# A minibinder on the edge strand and helix of a phage DUF2493 protein

The binder covered an exposed strand near the target's C-terminus, the loops at either end of it, and one face of a neighbouring helix. The target was a DUF2493 domain-containing protein from an unclassified member of the Caudoviricetes, possibly just one domain of it.

Target sequence: MKRLLITGSRHTVDMKTIEHRLAHEFEEHPDAVLVHGGAAGADNIAGYIWFEFGGNVEVHYANWDQYGKAAGNIRNQEMVDLGAYLCLAFPMKQSTGTFDCIKRADKAGIPVETIMLGR

Starting binder: MSLKEKLEEIAKELEKAKGKGFKVDGYPVELESTSNREGLGFIKLRILDKNGKKTKNFITFPVLENQSLEEIREMLK

Predicted structure:
């Protein structure tokens, strides 16, 4: 099972760039499962686009009730632990971004491609 | 200039910068590839480690058909 891990900005992002990058990926790996954390922004946009292409989407929501402030980091590690052939990150250039998932993926040996939005 | 021609020119500039400590966002990088798909281009840059060796990581910049060469160069600073 091939997993494509998504992370990125929780704010308004360039839907057209995300769509074009995912269209290329879908052409090469149409059987890949797109995995994201259910956050607003890049996660939901990428999930919607992949679903509209006919791709499979796997969402991992953080359990805030159980883990409190650590829930996001725990969810990120769970996604990384499943393995992925590629992590696509969609941060905004001007934000410090959420790099926790990127760092975890890199540490796990998952290739990370960061798509720079909004320069 | 077409998007293809602009990407080719930028690729030549990045190839000349290879091995000379070129950095984006503080990361040493070198050109991996360029692509053009339905009027949207991508410049894919491979991240290098502190010893100049290739890592598994990339930074990719979208390029719009209406961006000038100067705008693309500014994006890569």
């Amino acid at each position: 099972m091939k997993r494509l891990l998504i992370t990125g900005s929780r704010h308004t992002v360039d839907m057209k760039t995300i769509e074009h990058r995912l269209a290329h990926e879908f052409e090469e790996h149409p059987d890949a499962v797109l995995v994201h954390g259910g956050a607003a922004g890049a996660d939901n946009i990428a999930g919607y686009i992949w679903f509209e292409f006919g791709g499979n989407v796997e969402v991992h929501y953080a359990n805030w009730d159980q883990y409190g402030k650590a829930a996001g980091n725990i969810r990120n590690q769970e996604m990384v632990d499943l393995g992925a052939y590629l992590c696509l990150a969609f941060p905004m250039k001007q934000s410090t971004g959420t790099f926790d998932c990127i760092k975890r993926a890199d540490k796990a040996g998952i290739p990370v491609e960061t798509i720079m939005l909004g320069r | 200039m077409s998007l293809k021609e602009k990407l080719e020119e930028i690729a030549k500039e990045l190839e000349k910068a290879k091995g000379k400590g070129f950095k984006v966002d503080g990361y040493p990088v070198e050109l991996e590839s360029t692509s053009n798909r339905e009027g949207l281009g991508f410049i894919k840059l491979r991240i290098l480690d502190k010893n100049g060796k290739k890592t598994k990581n990339f930074i990719t910049f979208p390029v719009l058909e209406n961006q000038s060469l100067e705008e693309i160069r500014e994006m890569l600073k």

All structures and outcomes here were predicted by a model, and none was tested experimentally.

The binder's third strand paired with target residues V112 to M116, while its first two strands faced the helix bearing target T17, H20 and E27. A script chose each step's changes and applied them to the parent, the best design up to that point.

## The helix face and the paired strand

Step 1 was E38→K + L40→T. Binder E38, in a loop, only grazed target H20, while L40 on the second strand rested against it. The variant was predicted to bind better and became the parent. T40 kept the packing and added a hydrogen bond to H20, whereas K38 stayed peripheral. That bond probably helped, even though binder D25 lost its salt bridge to target R119.

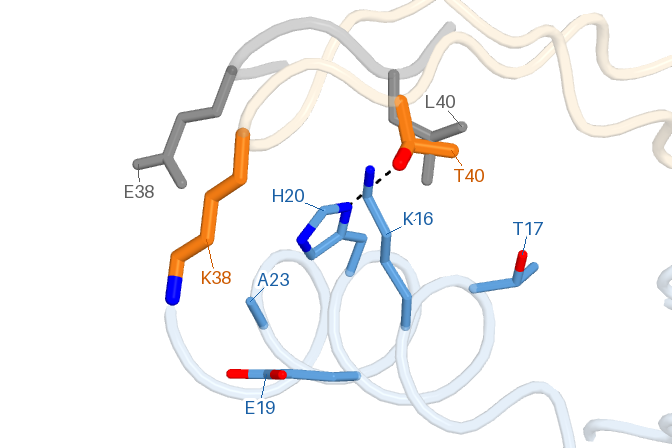
E38→K + L40→T near target T17, H20 and A23, with old side chains gray, new ones orange and target residues blue. Throughout, dashed lines are the polar contacts of just the one model drawn; the discussion ignores those that don't recur across predictions.

Step 2, L14→F + F61→L, changed a helix residue with no steady target contact and a third-strand ring lying against target M116. Predicted binding was worse. L61 still met M116, and F14 stayed off the target. Leucine may have covered the methionine less well, or F14 may have crowded the binder's fold.

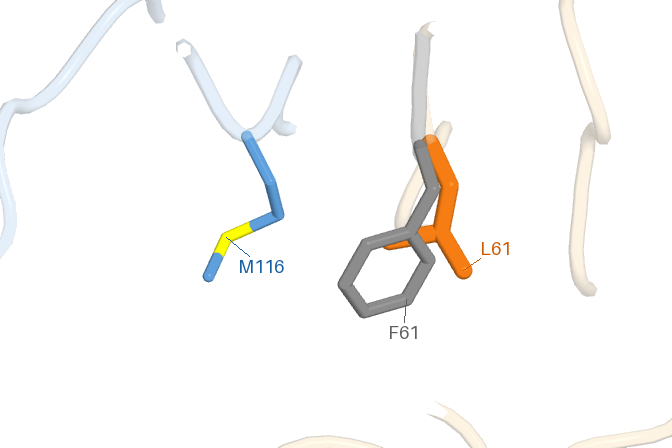
F61→L beside target M116.

In step 3, N57→H + F58→R altered the third strand. N57 had hydrogen-bonded to target D106 and the V112 backbone; F58 had paired its backbone with target V112 and T114 and leaned on E113. This design was predicted to bind far worse. H57 traded both bonds for one to target T114. R58 formed a salt bridge with E113 but sat near the target's positive R21, and binder K44 lost its hold on E113. Repulsion and lost bonds could both have contributed.

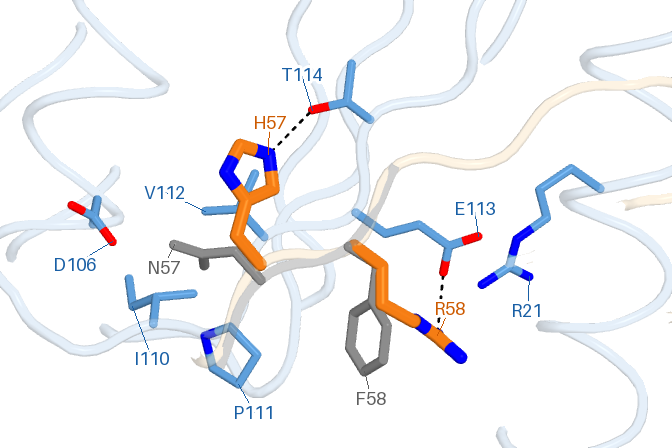
N57→H + F58→R among target R21, D106, V112, E113 and T114.

Step 4, N57→W + I59→S, replaced the same hydrogen-bonding asparagine and an isoleucine that lay against target M116. It was predicted to bind much worse. The model could not place the binder reliably, so any explanation, such as tryptophan's bulk, remained a guess.

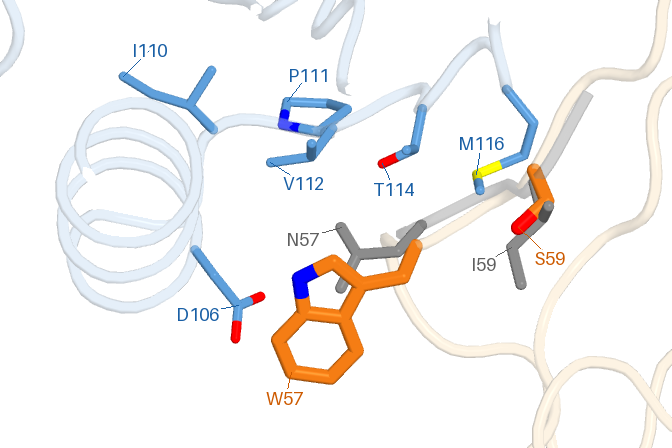
N57→W + I59→S laid onto the parent's pose, near target D106, V112, T114 and M116.

Step 5 was K44→L + F58→K. Both old side chains touched target E113, with K44 forming a salt bridge from the second strand. The pair was predicted to bind worse. L44 hardly reached E113, and K58 kept the strand pairing without supplying a replacement bridge, which likely left the glutamate's charge less well matched.

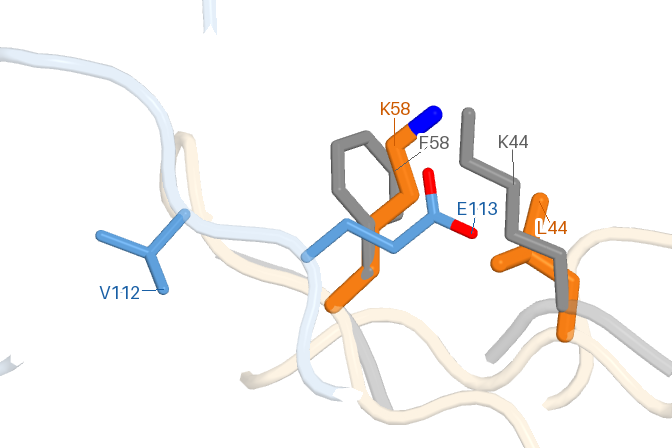
K44→L + F58→K near target V112 and E113.

Step 6 combined R37→H + I59→T. On the first strand, R37 had contacted target H20 and formed a salt bridge with E27, while I59 had covered target M116. The result was predicted to bind better, and both changes were carried forward. H37 kept a backbone hydrogen bond to H20 and settled against target H24, hydrogen-bonding to it. Binder K38 reached target A23, and the D25 bridge to target R119 returned. Since T59 only brushed the target, a closer fit along the helix seemed the likelier cause.

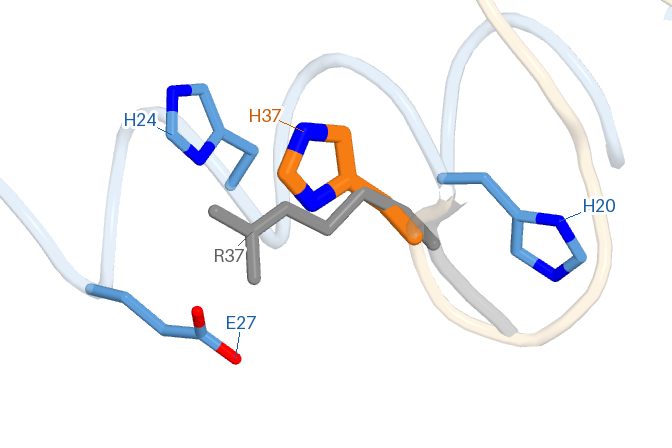
R37→H facing target H20, H24 and E27.

## Along the third strand

Step 7, F58→M + P62→T, replaced the ring over target E113 and a proline nestled against target T17 and M116. Modelled binding was far worse. M58 preserved the strand contacts, but T62 made only glancing ones, and binder H37 and K38 lost several helix contacts. The rigid proline may have helped seat the binder against helix and strand together.

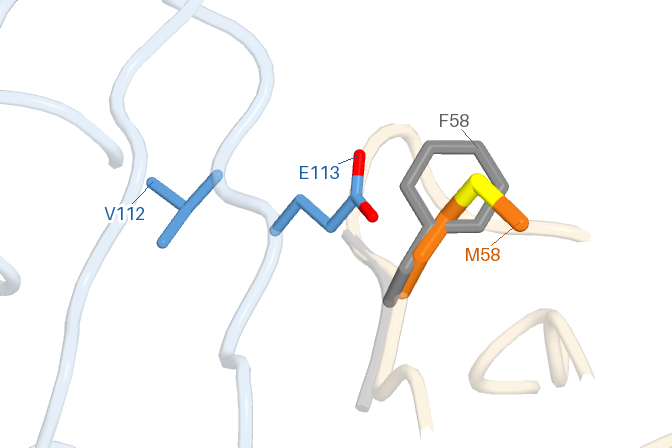
F58→M beside target V112 and E113.

Step 8 was N51→D + T59→I. Loop residue N51 had no lasting target contact, and T59 skimmed target T114 and M116. Predicted to bind better, this variant became the parent. The restored isoleucine again pressed against M116 while D51 stayed off the interface, suggesting that the gain came from giving the methionine a nonpolar partner.

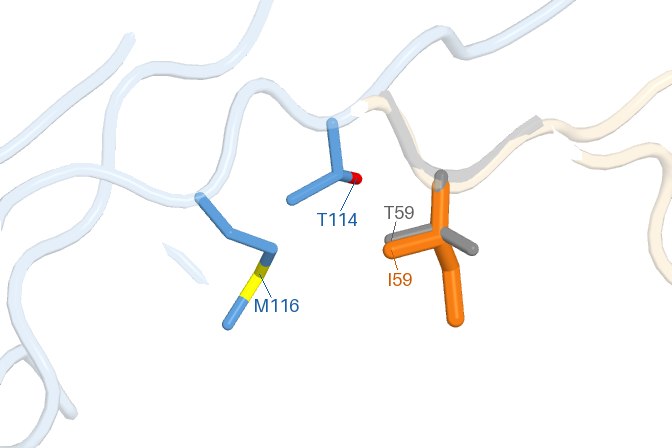
T59→I next to target T114 and M116.

Step 9, I59→Y + T60→R, changed that M116 partner and its neighbour. T60 had hydrogen-bonded to target E113, touched I115 and paired its backbone with T114 and M116. The design was predicted to bind far worse. No dependable pose emerged; two large side chains may simply not have fitted mid-strand.

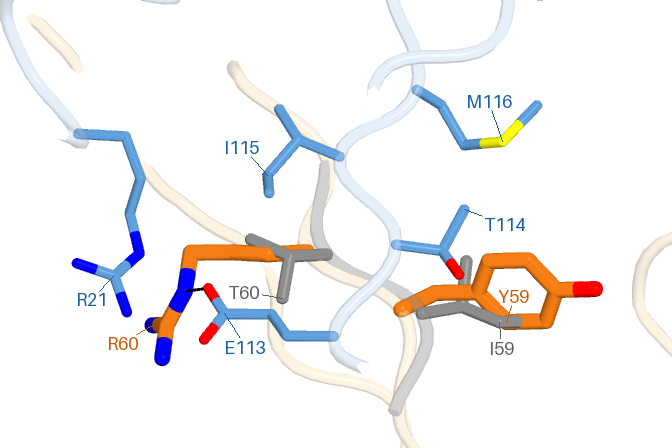
I59→Y + T60→R near target R21 and E113 to M116.

In step 10, K44→M + N57→M replaced the binder's polar partners for target E113 and for target D106 and V112. Binding was predicted to be much worse. The methionines touched those same residues without the salt bridge or hydrogen bonds, and binder D25 and M75 lost contacts with target R119. Packing alone apparently could not satisfy these polar sites.

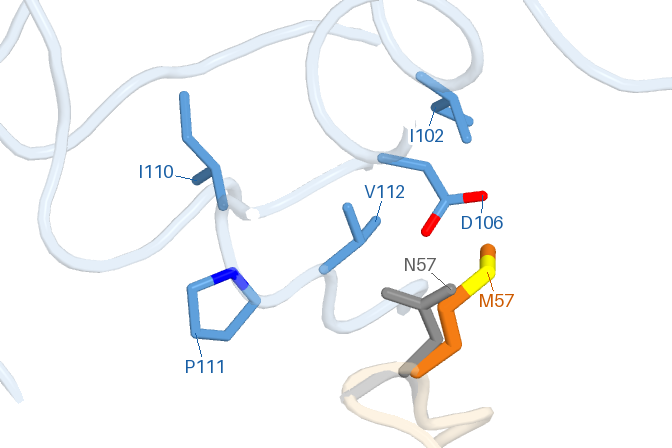
N57→M among target I102, D106 and V112.

Step 11 was D25→A + F58→Y, at the loop aspartate bridging to target R119 and the ring on target E113. It was predicted to bind worse. Y58 kept the same contacts, but A25 made no steady ones and binder M75 no longer lay against R119, pointing to a looser hold on the target's tail.

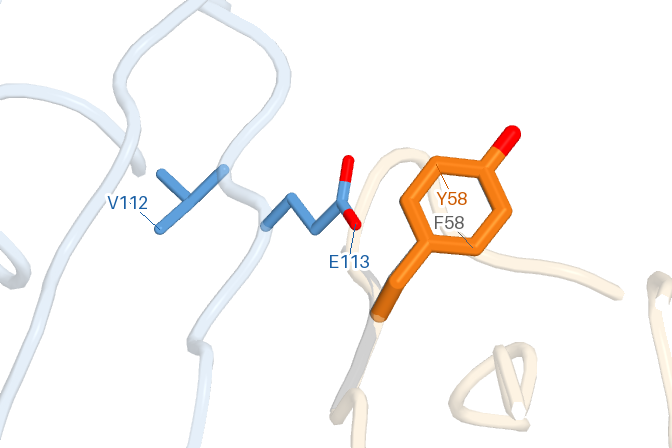
F58→Y beside target V112 and E113.

Step 12 paired F42→Q + N57→Y. F42 on the second strand had spanned target T17, H20 and R21, and N57 had bonded to target D106 and V112. The variant was predicted to bind far worse. Its placement was too uncertain to read contacts or to blame either change.

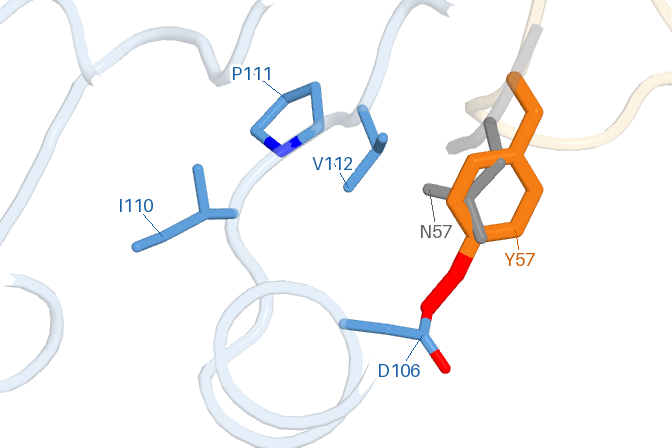
N57→Y near target D106, I110, P111 and V112.

## The helix rim and the flanking loops

Step 13, I10→L + H37→R, changed a helix residue away from the interface and the histidine contacting target H20 and H24. The prediction was for worse binding. R37 regained its bridge to target E27 but left H24, and binder contacts with target A23 and R119 fell away. As in step 6, a compact ring seemed to suit this site more than a long, charged chain.

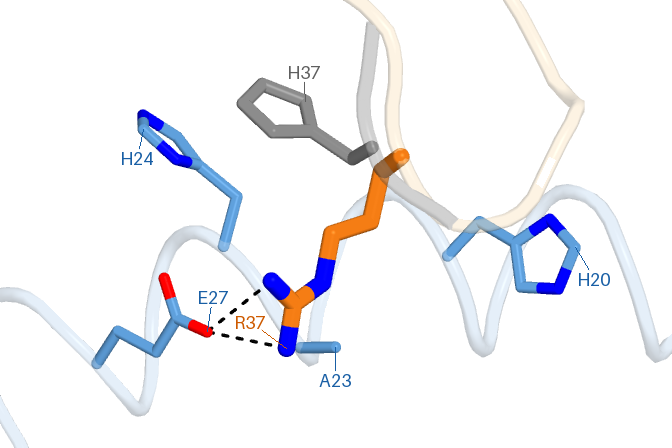
H37→R facing target H20, A23, H24 and E27.

Step 14 was H37→L + K56→L. Besides that histidine, it replaced a loop lysine that hydrogen-bonded to the target's G109 backbone and lay along P111. This pair was predicted to bind worse. L37 still touched target H24 but lost the bond to H20. L56 exchanged the G109 bond for backbone pairing with target V112, while binder N57 lost its own V112 bond. The new pairing probably did not repay these losses.

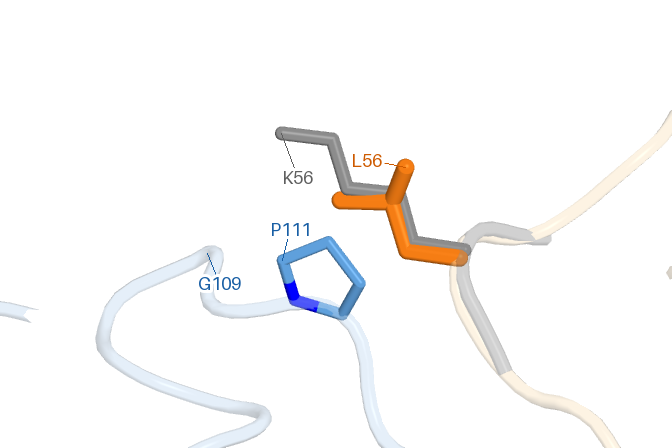
K56→L beside target G109 and P111.

Step 15, H37→R + K56→I, revisited the same partners of the target's helix and G109 loop. It was predicted to bind far worse. R37 engaged target H20, H24 and E27, but I56 made no G109 hydrogen bond and binder K38 left target A23. Those losses may have mattered, though the contacts did not explain the size of the drop.

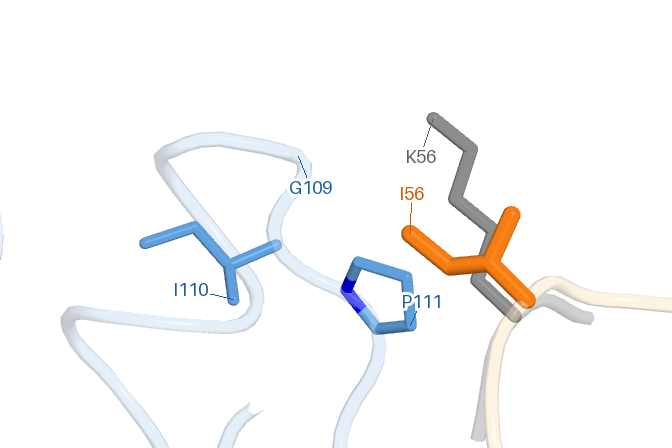
K56→I against target G109, I110 and P111.

In step 16, D25→W + F42→Y replaced the bridge to target R119 and the ring across target T17, H20 and R21. Predicted binding was much worse. W25 found target K93, F99 and M116, but Y42 retained only H20, and binder H37 and K38 lost helix contacts. Either larger side chain might have shifted the binder off the helix.

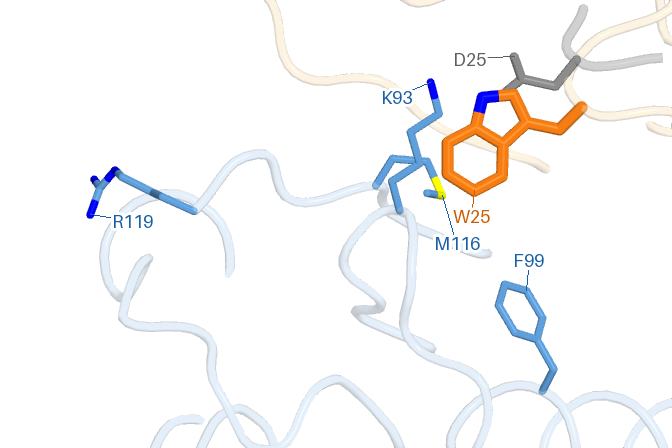
D25→W among target K93, F99, M116 and R119.

## The two ends of the paired strand

Step 17 was K56→F + N57→H, at the residues hydrogen-bonding to target G109, D106 and V112. The design was predicted to bind worse. F56 lay on target P111 and paired its backbone with V112, and H57 kept a bond to D106. The original bonds to the G109 and V112 backbones were gone, a plausible cost.

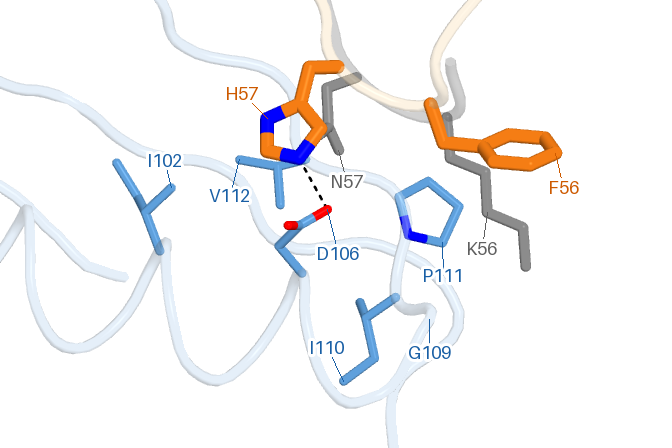
K56→F + N57→H near target D106, G109, P111 and V112.

Step 18, F58→Q + F61→Y, changed the rings resting on target E113 and on target M116 and R119. It too was predicted to bind worse. Both new residues kept those contacts, though binder K44 no longer packed against E113. The contacts explained little, but F58 may have helped position that lysine.

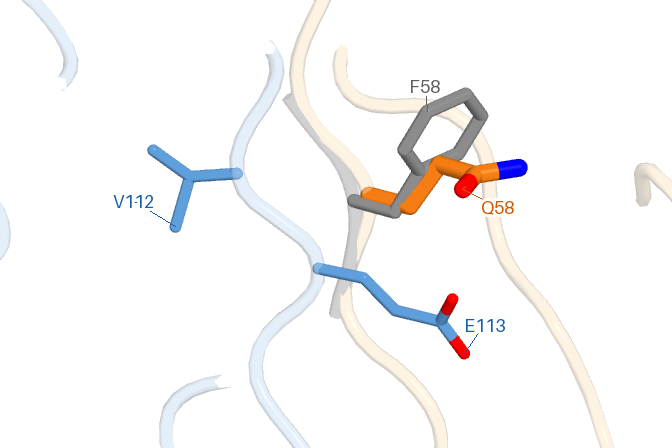
F58→Q beside target V112 and E113.

## The whole interface

The best design came from step 8. It carried R37→H + E38→K + L40→T + N51→D and was predicted to bind far better than the start, with a confidently modelled interface.

Final binder: MSLKEKLEEIAKELEKAKGKGFKVDGYPVELESTSNHKGTGFIKLRILDKDGKKTKNFITFPVLENQSLEEIREMLK

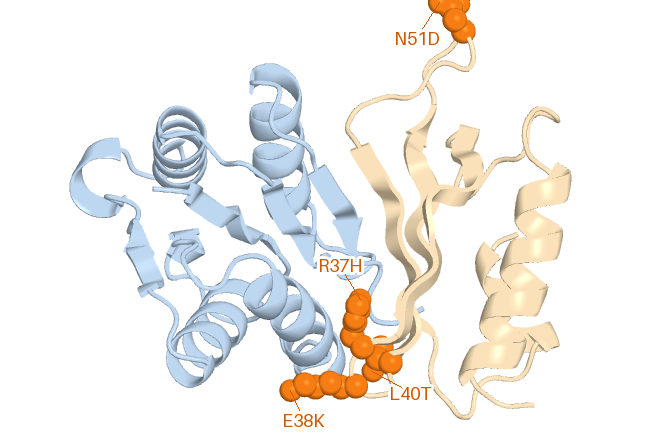
The final complex, with the target pale blue, the binder pale orange and side chains that differ from the start as orange spheres.

Because changes came in pairs, preferences at single positions remained inferences. The predictions favored a binder strand paired with target V112 to M116 through the backbones of F58 and T60, with nonpolar I59, F61 and P62 around target M116. They favored polar partners alongside it: N57 for target D106 and V112, K56 for target G109, K44 and T60 for target E113, and probably D25 for target R119. Against the target's helix, they favored phenylalanine at binder position 42, a small hydrogen-bonding threonine at 40 and histidine at 37. They argued against replacing N57, putting bulky residues at 59 and 60, and trading hydrogen-bonding side chains for nonpolar ones at the target's polar sites.